The target is the ricin B-type lectin domain of mouse macrophage mannose receptor 1.

Target sequence: ARQFLIYNEDHKRCVDALSAISVQTATCNPEAESQKFRWVSDSQIMSVAFKLCLGVPSKTDWASVTLYACDSKSEYQKWECKNDTLFGIKGTELYFNYGNRQEKNIKLYKGSGLWSRWKVY

Starting nanobody, numbered sequentially along the chain: QVQLQESGGGLVQAGGSLRLSCAASGSTFSINAMGWYRQAPGKEREFVAAILRTGITFYRDSVKGRFTISRDNAKNTVYLQMNSLKPEDTAVYYCAASRSSYVTDFDYWGQGTQVTVSS

Predicted structure:
């Protein structure tokens, strides 16, 4: 599958995987391996730099989104995109979210506002 | 098939400005992302800026605030306004275009135009 950036238009920043346990945002750089992701299935999103999949430890509000060994059986790594922008854990109303600058890591969030809205580029 | 033709390169003093243009021809209805890359001697080609048909822009950190990418969708032309130029901006600048909105890989490339910034 084609590699892409995950972009939030309000923050004008891209998702940036700093390590397996730290997934944040940064100024977008289409050449940065840490900002490149791809679908490995119709529901899993893999970091190109780490070859690990975006996931959560639990399906709860404020759970940190980090990287895990890709496991096609894990419900904690299954994402769906609603309305072309809301990346959520499948079967929930919890969305991929980056808060203001005081929140460094990407979290699940029970809200569909601008900070939960992402496009791939 | 899409062909890209750059223009506007040249020699300029540090602190100066230059405007690059790139016109696309051929099957241009399929173009979504357009952008600029550059390559200095002995270095790998590096991303400079990209713009989507919708107007969303992306910039390399070192040029943000100094360079502005824009496009004219009717003319299938992308522009790079380069202000406050520095010697490290010296490179061959390449126009690129893609049929997708992805900015991580481009399908079509121009021949390049030389930009030389002297002090």
């Amino acid at each position: 599958a084609r590699q892409f950036l995950i972009y939030n238009e309000d923050h004008k920043r891209c998702v940036d995987a700093l390590s397996a346990i730290s997934v944040q945002t940064a100024t977008c750089n289409p050449e940065a391996e840490s900002q490149k992701f791809r679908w490995v299935s119709d529901s899993q999103i893999m970091s190109v730099a780490f070859k690990l999949c975006l996931g959560v430890p639990s399906k709860t509000d404020w759970a940190s989104v980090t990287l895990y060994a890709c496991d096609s059986k894990s419900e904690y790594q299954k994402w769906e995109c609603k309305n072309d922008t809301l990346f959520g854990i499948k079967g929930t109303e919890l969305y991929f979210n980056y808060g203001n600058r005081q929140e460094k890591n990407i979290k699940l969030y029970k809200g569909s506002g601008l900070w939960s809205r992402w496009k791939v580029y | 098939q899409v062909q890209l033709q750059e223009s506007g390169g040249g020699l300029v003093q540090a602190g100066g400005s230059l405007r690059l243009s790139c016109a696309a021809s051929g099957s241009t209805f399929s173009i979504n992302a357009m952008g600029w890359y550059r390559q200095a001697p002995g270095k790998e080609r590096e991303f400079v800026a990209a713009i989507l048909r919708t107007g969303i822009t992306f910039y390399r950190d070192s040029v943000k605030g100094r360079f502005t990418i824009s496009r004219d969708n009717a003319k299938n032309t992308v522009y790079l306004q380069m202000n406050s130029l520095k010697p490290e901006d010296t490179a061959v600048y390449y126009c690129a275009a893609s049929r997708s909105s992805y900015v991580t890989d481009f399908d079509y490339w121009g021949q390049g135009t030389q930009v030389t910034v002297s002090s």

Every structure and outcome here comes from prediction, and none has been measured.

## Position 100

What happens when the binder's third loop, CDR3, takes the replacement Ser100 to Gly? The variant ranks about the same, so the starting sequence remains the working design. Ser100 hydrogen-bonds to target Arg2, whereas glycine, with no side chain, makes no lasting contact. A few other contacts shift too, but that hydrogen bond appears dispensable.

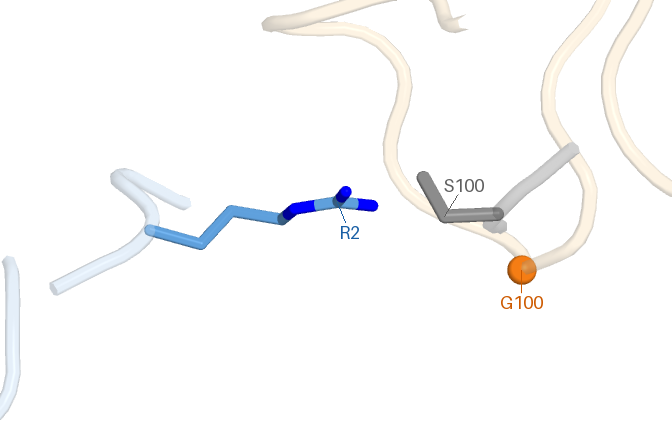
Ser100 to Gly beside target Arg2, with the old side chain in gray, the new residue in orange and the target in blue. Dashes in these pictures mark polar contacts in a single prediction; the discussion ignores those that don't recur across predictions.

## Positions 32, 101 and 104

How does the binder fare with Asn32 to Asp in CDR1, plus Ser101 to Pro and Thr104 to Val in CDR3? The calculation has no real preference, and none is kept. Position 32 makes no steady contact either way, and proline rests on target Tyr121 as serine does. Thr104 hydrogen-bonds to the backbone of target Gln3 and packs against Phe4, Leu5 and Pro30. Valine, similar in shape but lacking the hydroxyl, gives up that bond and Pro30 while adding packing on target Gln3 and Lys36, perhaps an even trade.

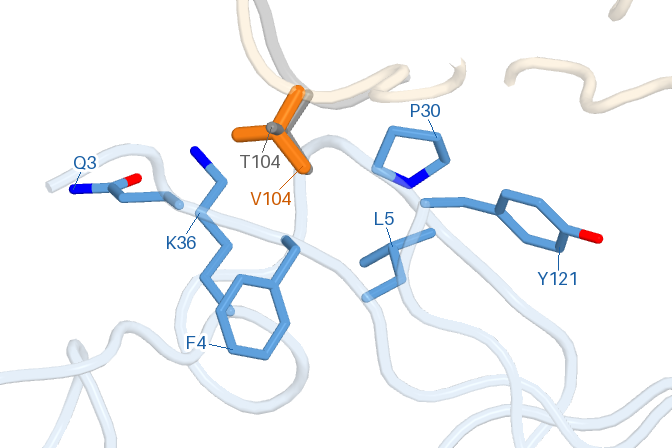
Thr104 to Val among target Gln3, Phe4, Leu5, Pro30 and Lys36.

## Positions 52, 100 and 104

What about Leu52 to Phe in CDR2, together with Ser100 to Ala and Thr104 to Ile? This variant ranks worse and is set aside. The original residues meet target Tyr121, Arg2 and the stretch around Phe4, respectively, but the variant cannot be placed reliably. Since glycine is tolerated at 100, the extra bulk at 52 or 104 is the likelier cause.

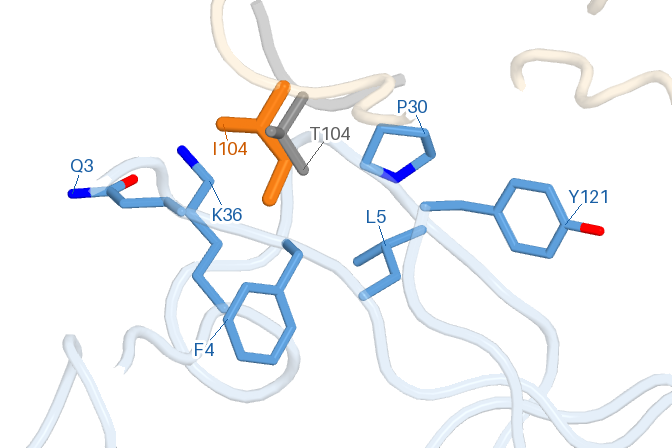
Thr104 to Ile, shown with target Gln3, Phe4, Leu5 and Pro30.

## Positions 56, 58 and 104

Suppose Thr104 to Ile comes with two CDR2 replacements, Ile56 to Asn and Phe58 to Met: what then? The result is far inferior by the score, and the working design stands. Ile56 and Phe58 both lie against target Tyr7 and Tyr121, and Phe58 also reaches Leu5 and Cys28. A polar amide and a flexible chain may cover this largely nonpolar surface poorly, although with three replacements and no dependable model of the complex, the cause stays open.

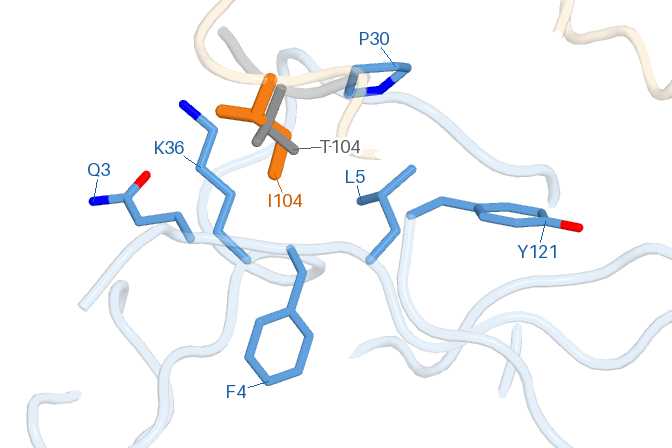
Thr104 to Ile, with target Phe4, Leu5, Lys36 and Tyr121 among the residues drawn.

## Positions 101 and 102

Where do Ser101 to Val and Tyr102 to Met leave the binder? They are strongly disfavored by the calculation and are dropped. Ser101 touches only target Tyr121, while Tyr102 spreads across Arg2, Phe4, Val120 and Tyr121. The new contacts are too uncertain to read. Losing the broad aromatic ring is a plausible explanation, though the branched valine could contribute.

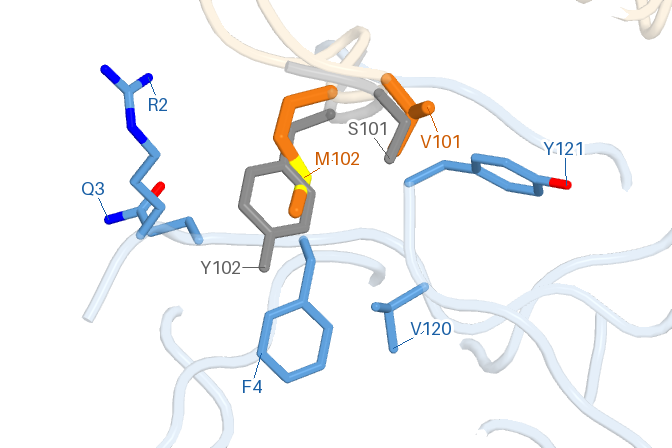
Tyr102 to Met and Ser101 to Val with target Arg2, Phe4, Val120 and Tyr121.

## Position 105

What does one extra methylene do, in the CDR3 replacement Asp105 to Glu? The variant ranks slightly better and becomes the working design. Aspartate only grazes target Arg2, whereas glutamate packs against it and forms a salt bridge. The charge is the same, so the small gain probably comes from reach. Meanwhile, binder Thr104 loses contact with target Pro30.

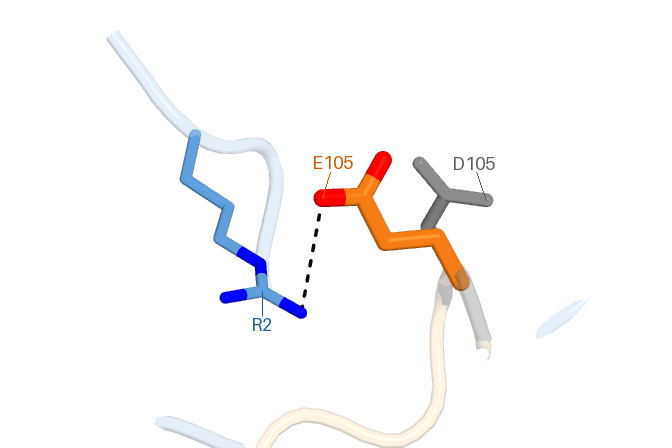
Asp105 to Glu beside target Arg2.

## Positions 56, 58 and 103

How do Ile56 to Lys, Phe58 to Val and Val103 to Trp perform together? They rank far worse, and none carries forward. All three original side chains touch target Tyr121, and Phe58 and Val103 share target Leu5 and Pro30. The variant has no trustworthy placement. Adding a charge, removing one ring and inserting a larger one elsewhere could each disrupt this hydrophobic cluster.

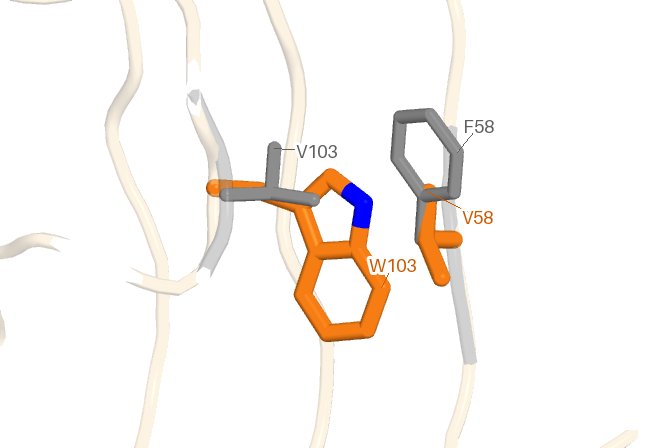
Phe58 to Val and Val103 to Trp, with the earlier binder overlaid on the variant's pose.

## Positions 56, 101 and 104

What follows from three larger side chains, Ile56 to Trp, Ser101 to Phe and Thr104 to Leu? The calculation heavily disfavors them, leaving the working design as it is. Ile56 and Ser101 already touch target Tyr121, and Thr104 sits close enough to bond to the backbone of target Gln3. The prediction settles on no clear arrangement for the variant, so crowding is a reasonable guess but no more.

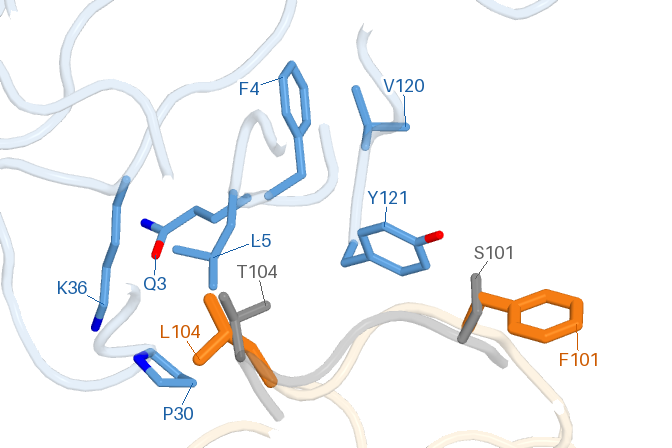
Thr104 to Leu and Ser101 to Phe with target Gln3, Phe4, Leu5, Val120 and Tyr121.

## Positions 98 and 100

And if CDR3 takes Ser98 to Asn and Ser100 to Glu? This pair is superior by the score, and both join the working design. Ser98 only brushes target Arg2, but the longer asparagine hydrogen-bonds to it. Position 100 does the reverse, losing its hydrogen bond and hardly touching Arg2. The contacts point toward Asn98, though the added negative charge near the arginine may also help.

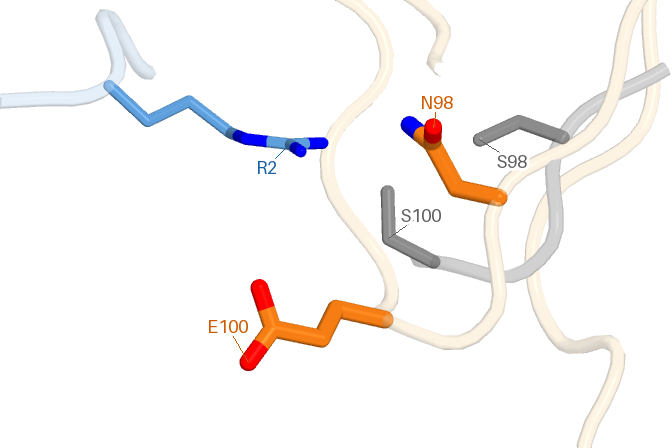
Ser98 to Asn and Ser100 to Glu around target Arg2.

## Position 58

What is the effect of Phe58 to Leu alone? The variant ranks far worse, so phenylalanine stays. Its ring spans target Leu5, Cys28, Pro30 and Tyr121, of which leucine retains only Cys28. Binder Val103 also loses target Leu5, and binder Asp107 loses its salt bridge to Arg2. New contacts with target Glu9 and Thr27 evidently do not compensate. Being hydrophobic seems insufficient here without the breadth of the ring.

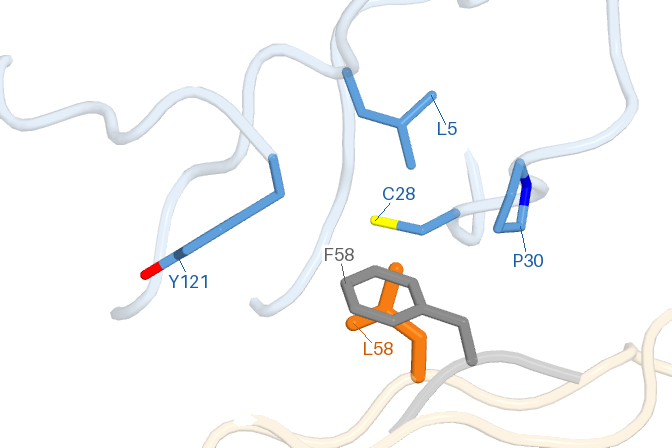
Phe58 to Leu with target Leu5, Cys28, Pro30 and Tyr121.

## Positions 52, 98 and 102

How does the calculation judge Leu52 to Phe, Asn98 to Asp and Tyr102 to Gln? The set is strongly disfavored and is discarded. Phe52 still meets target Tyr121, and binder Asp98 and Glu105 gain salt bridges to target Arg2. However, Gln102 keeps only Phe4 and Tyr121, losing tyrosine's contact with Arg2. Binder Ser101 and Val103 also come off Tyr121, and Phe58 off target Leu5. Extra charge pairing apparently cannot offset the lost packing, and suspicion again falls on removing Tyr102.

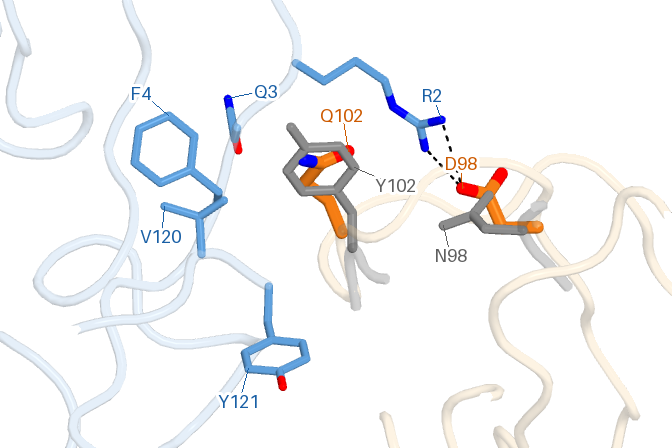
Tyr102 to Gln and Asn98 to Asp with target Arg2, Phe4 and Tyr121.

## Positions 52, 54 and 104

What comes of Leu52 to Val and Thr54 to Gly in CDR2, combined with Thr104 to Val? The variant is favored by the calculation and becomes the working design. The smaller Val52 still reaches target Tyr121, and position 54 has no stable contact before or after. Val104 gives up the hydrogen bond but packs against target Gln3, Phe4, Leu5 and now Lys36. Binder Ile56 and Glu105 pick up target Glu9 and Gln3, respectively. Val104 made no evident difference in its earlier combination, so the credit stays with the group.

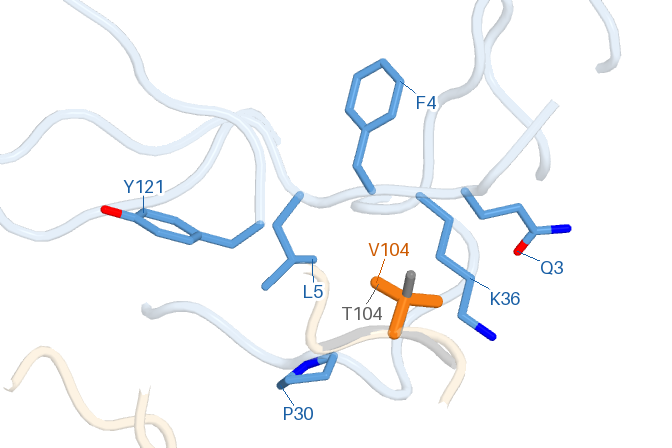
Thr104 to Val with target Gln3, Phe4, Leu5 and Lys36.

## Positions 29 and 101

Where does Phe29 to Ser in CDR1, paired with Ser101 to Pro, place the binder? It comes out about level by the score, and neither replacement is adopted. Neither residue at 29 engages the target steadily. Proline again preserves the contact with target Tyr121, suggesting that the loop accepts its rigid backbone. Binder Ile56 loses target Glu9 and Phe58 loses target Tyr7, at no apparent net cost.

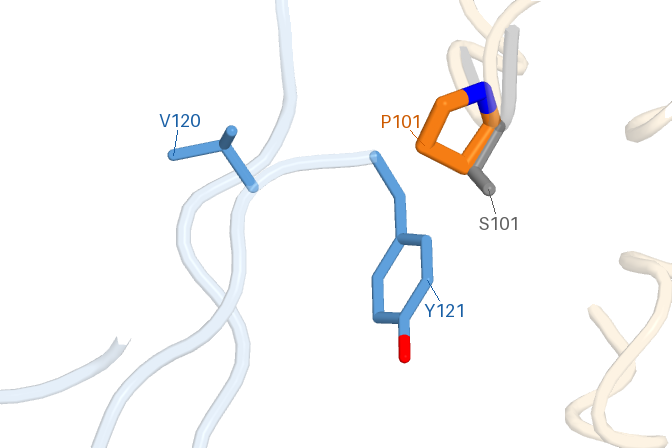
Ser101 to Pro beside target Val120 and Tyr121.

## Positions 52 and 99

What if Val52 to Leu restores the original residue, alongside Arg99 to Thr in CDR3? That ranks worse, so Val52 and Arg99 remain. Both residues at 52 touch target Tyr121, and neither at 99 holds a contact, so the direct contacts do not explain the result. Elsewhere, binder Ile56 loses target Glu9, and framework Glu46 comes near the like charge of target Glu31, but each shift also occurs in a variant that ranks level.

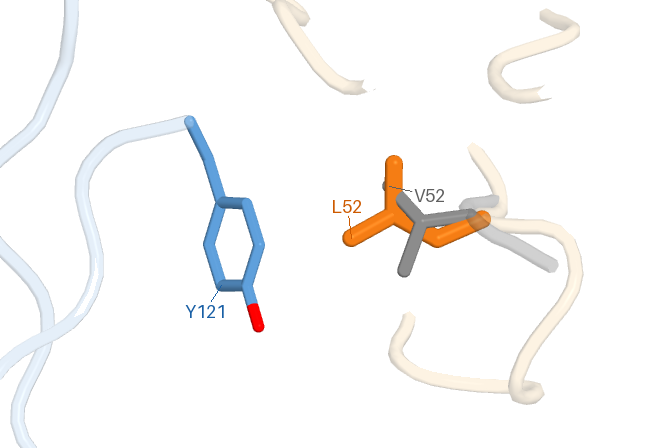
Val52 to Leu beside target Tyr121.

## Positions 101 and 103

How does the binder respond to Ser101 to Gly and Val103 to Met? It is inferior by the score, and the pair is left behind. Glycine scarcely reaches target Tyr121. Methionine keeps valine's contacts with target Leu5, Pro30 and Tyr121, but binder Phe58 loses Leu5 and Pro30. The longer side chain may displace that ring, or glycine may loosen the loop, outweighing new CDR3 contacts with target Arg2 and Pro30.

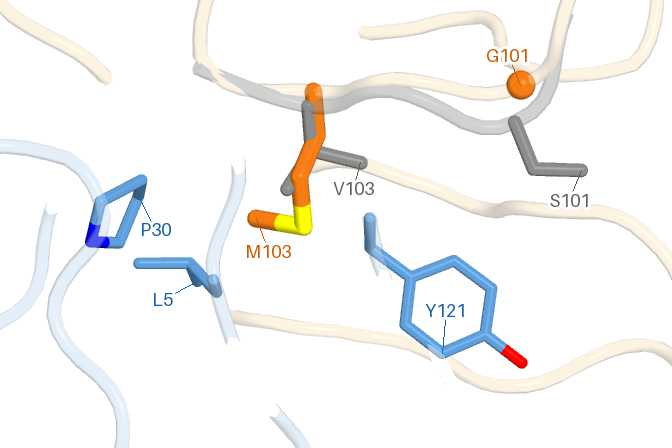
Val103 to Met and Ser101 to Gly with target Leu5, Pro30 and Tyr121.

## Positions 56 and 107

What do Ile56 to Tyr in CDR2 and Asp107 to Glu in CDR3 bring? The variant ranks far worse, and the working design is unchanged. Tyr56 hydrogen-bonds to target Tyr7 but loses isoleucine's packing on Glu9 and Tyr121. Glu107 only skims target Arg2, where aspartate forms a salt bridge. Binder Glu105 gains a bridge to Arg2 and Ser101 bonds to the backbone of target Val120, yet binder Phe58, Val103 and Val104 all lose some packing. Once more, new polar bonds seem a poor exchange for close fit.

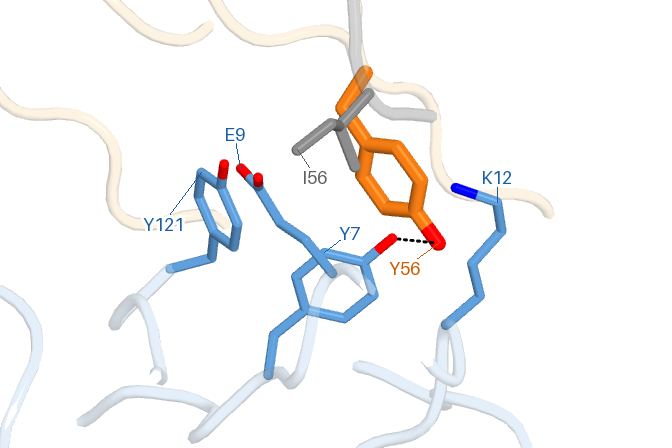
Ile56 to Tyr with target Tyr7, Glu9, Lys12 and Tyr121.

## What the target wants

The best design carries Leu52 to Val, Thr54 to Gly, Ser98 to Asn, Ser100 to Glu, Thr104 to Val and Asp105 to Glu. It ranks far better than the start, and its interface is predicted with moderate confidence.

Final sequence: QVQLQESGGGLVQAGGSLRLSCAASGSTFSINAMGWYRQAPGKEREFVAAIVRGGITFYRDSVKGRFTISRDNAKNTVYLQMNSLKPEDTAVYYCAANRESYVVEFDYWGQGTQVTVSS

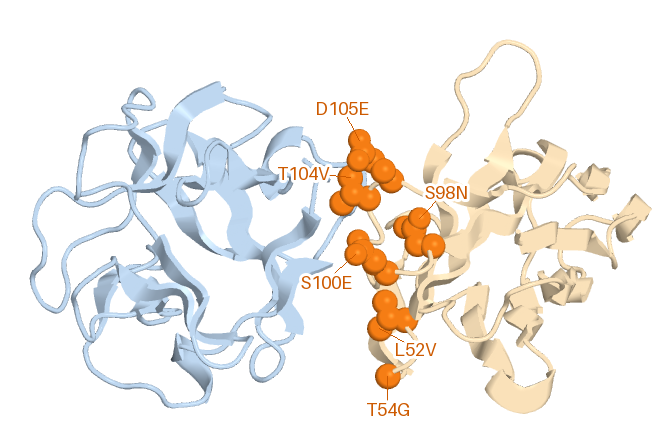
The whole final complex, with the target pale blue, the binder pale orange and the side chains that differ from the start as orange spheres.

The predictions favor a closely fitted hydrophobic surface over target Phe4, Leu5, Tyr7, Pro30 and Tyr121. On the binder, the clearest requirement is the aromatic ring of Phe58. Tyr102 appears similarly important, though it is only ever replaced alongside other residues. Around these rings, the favored side chains are compact and branched: Val52, Ile56, Val103 and Val104, with serine or proline acceptable at 101. Framework Phe47 lies against target Pro30 and Glu31, and framework Arg60 pairs with Glu31, though neither is varied.

Around target Arg2, the predictions favor polar and acidic CDR3 residues of suitable length. In the final model Asn98 hydrogen-bonds to it, Asp107 supplies the salt bridge, and Glu105 makes backbone-mediated hydrogen bonds with Arg2 and Gln3.

The calculation disfavors variants that remove either ring, put a polar, charged or bulky residue at 56, or enlarge 52, 103 or 104, although most of that evidence comes from combined replacements. It also disfavors gaining a salt bridge or hydrogen bond at the expense of the central packing.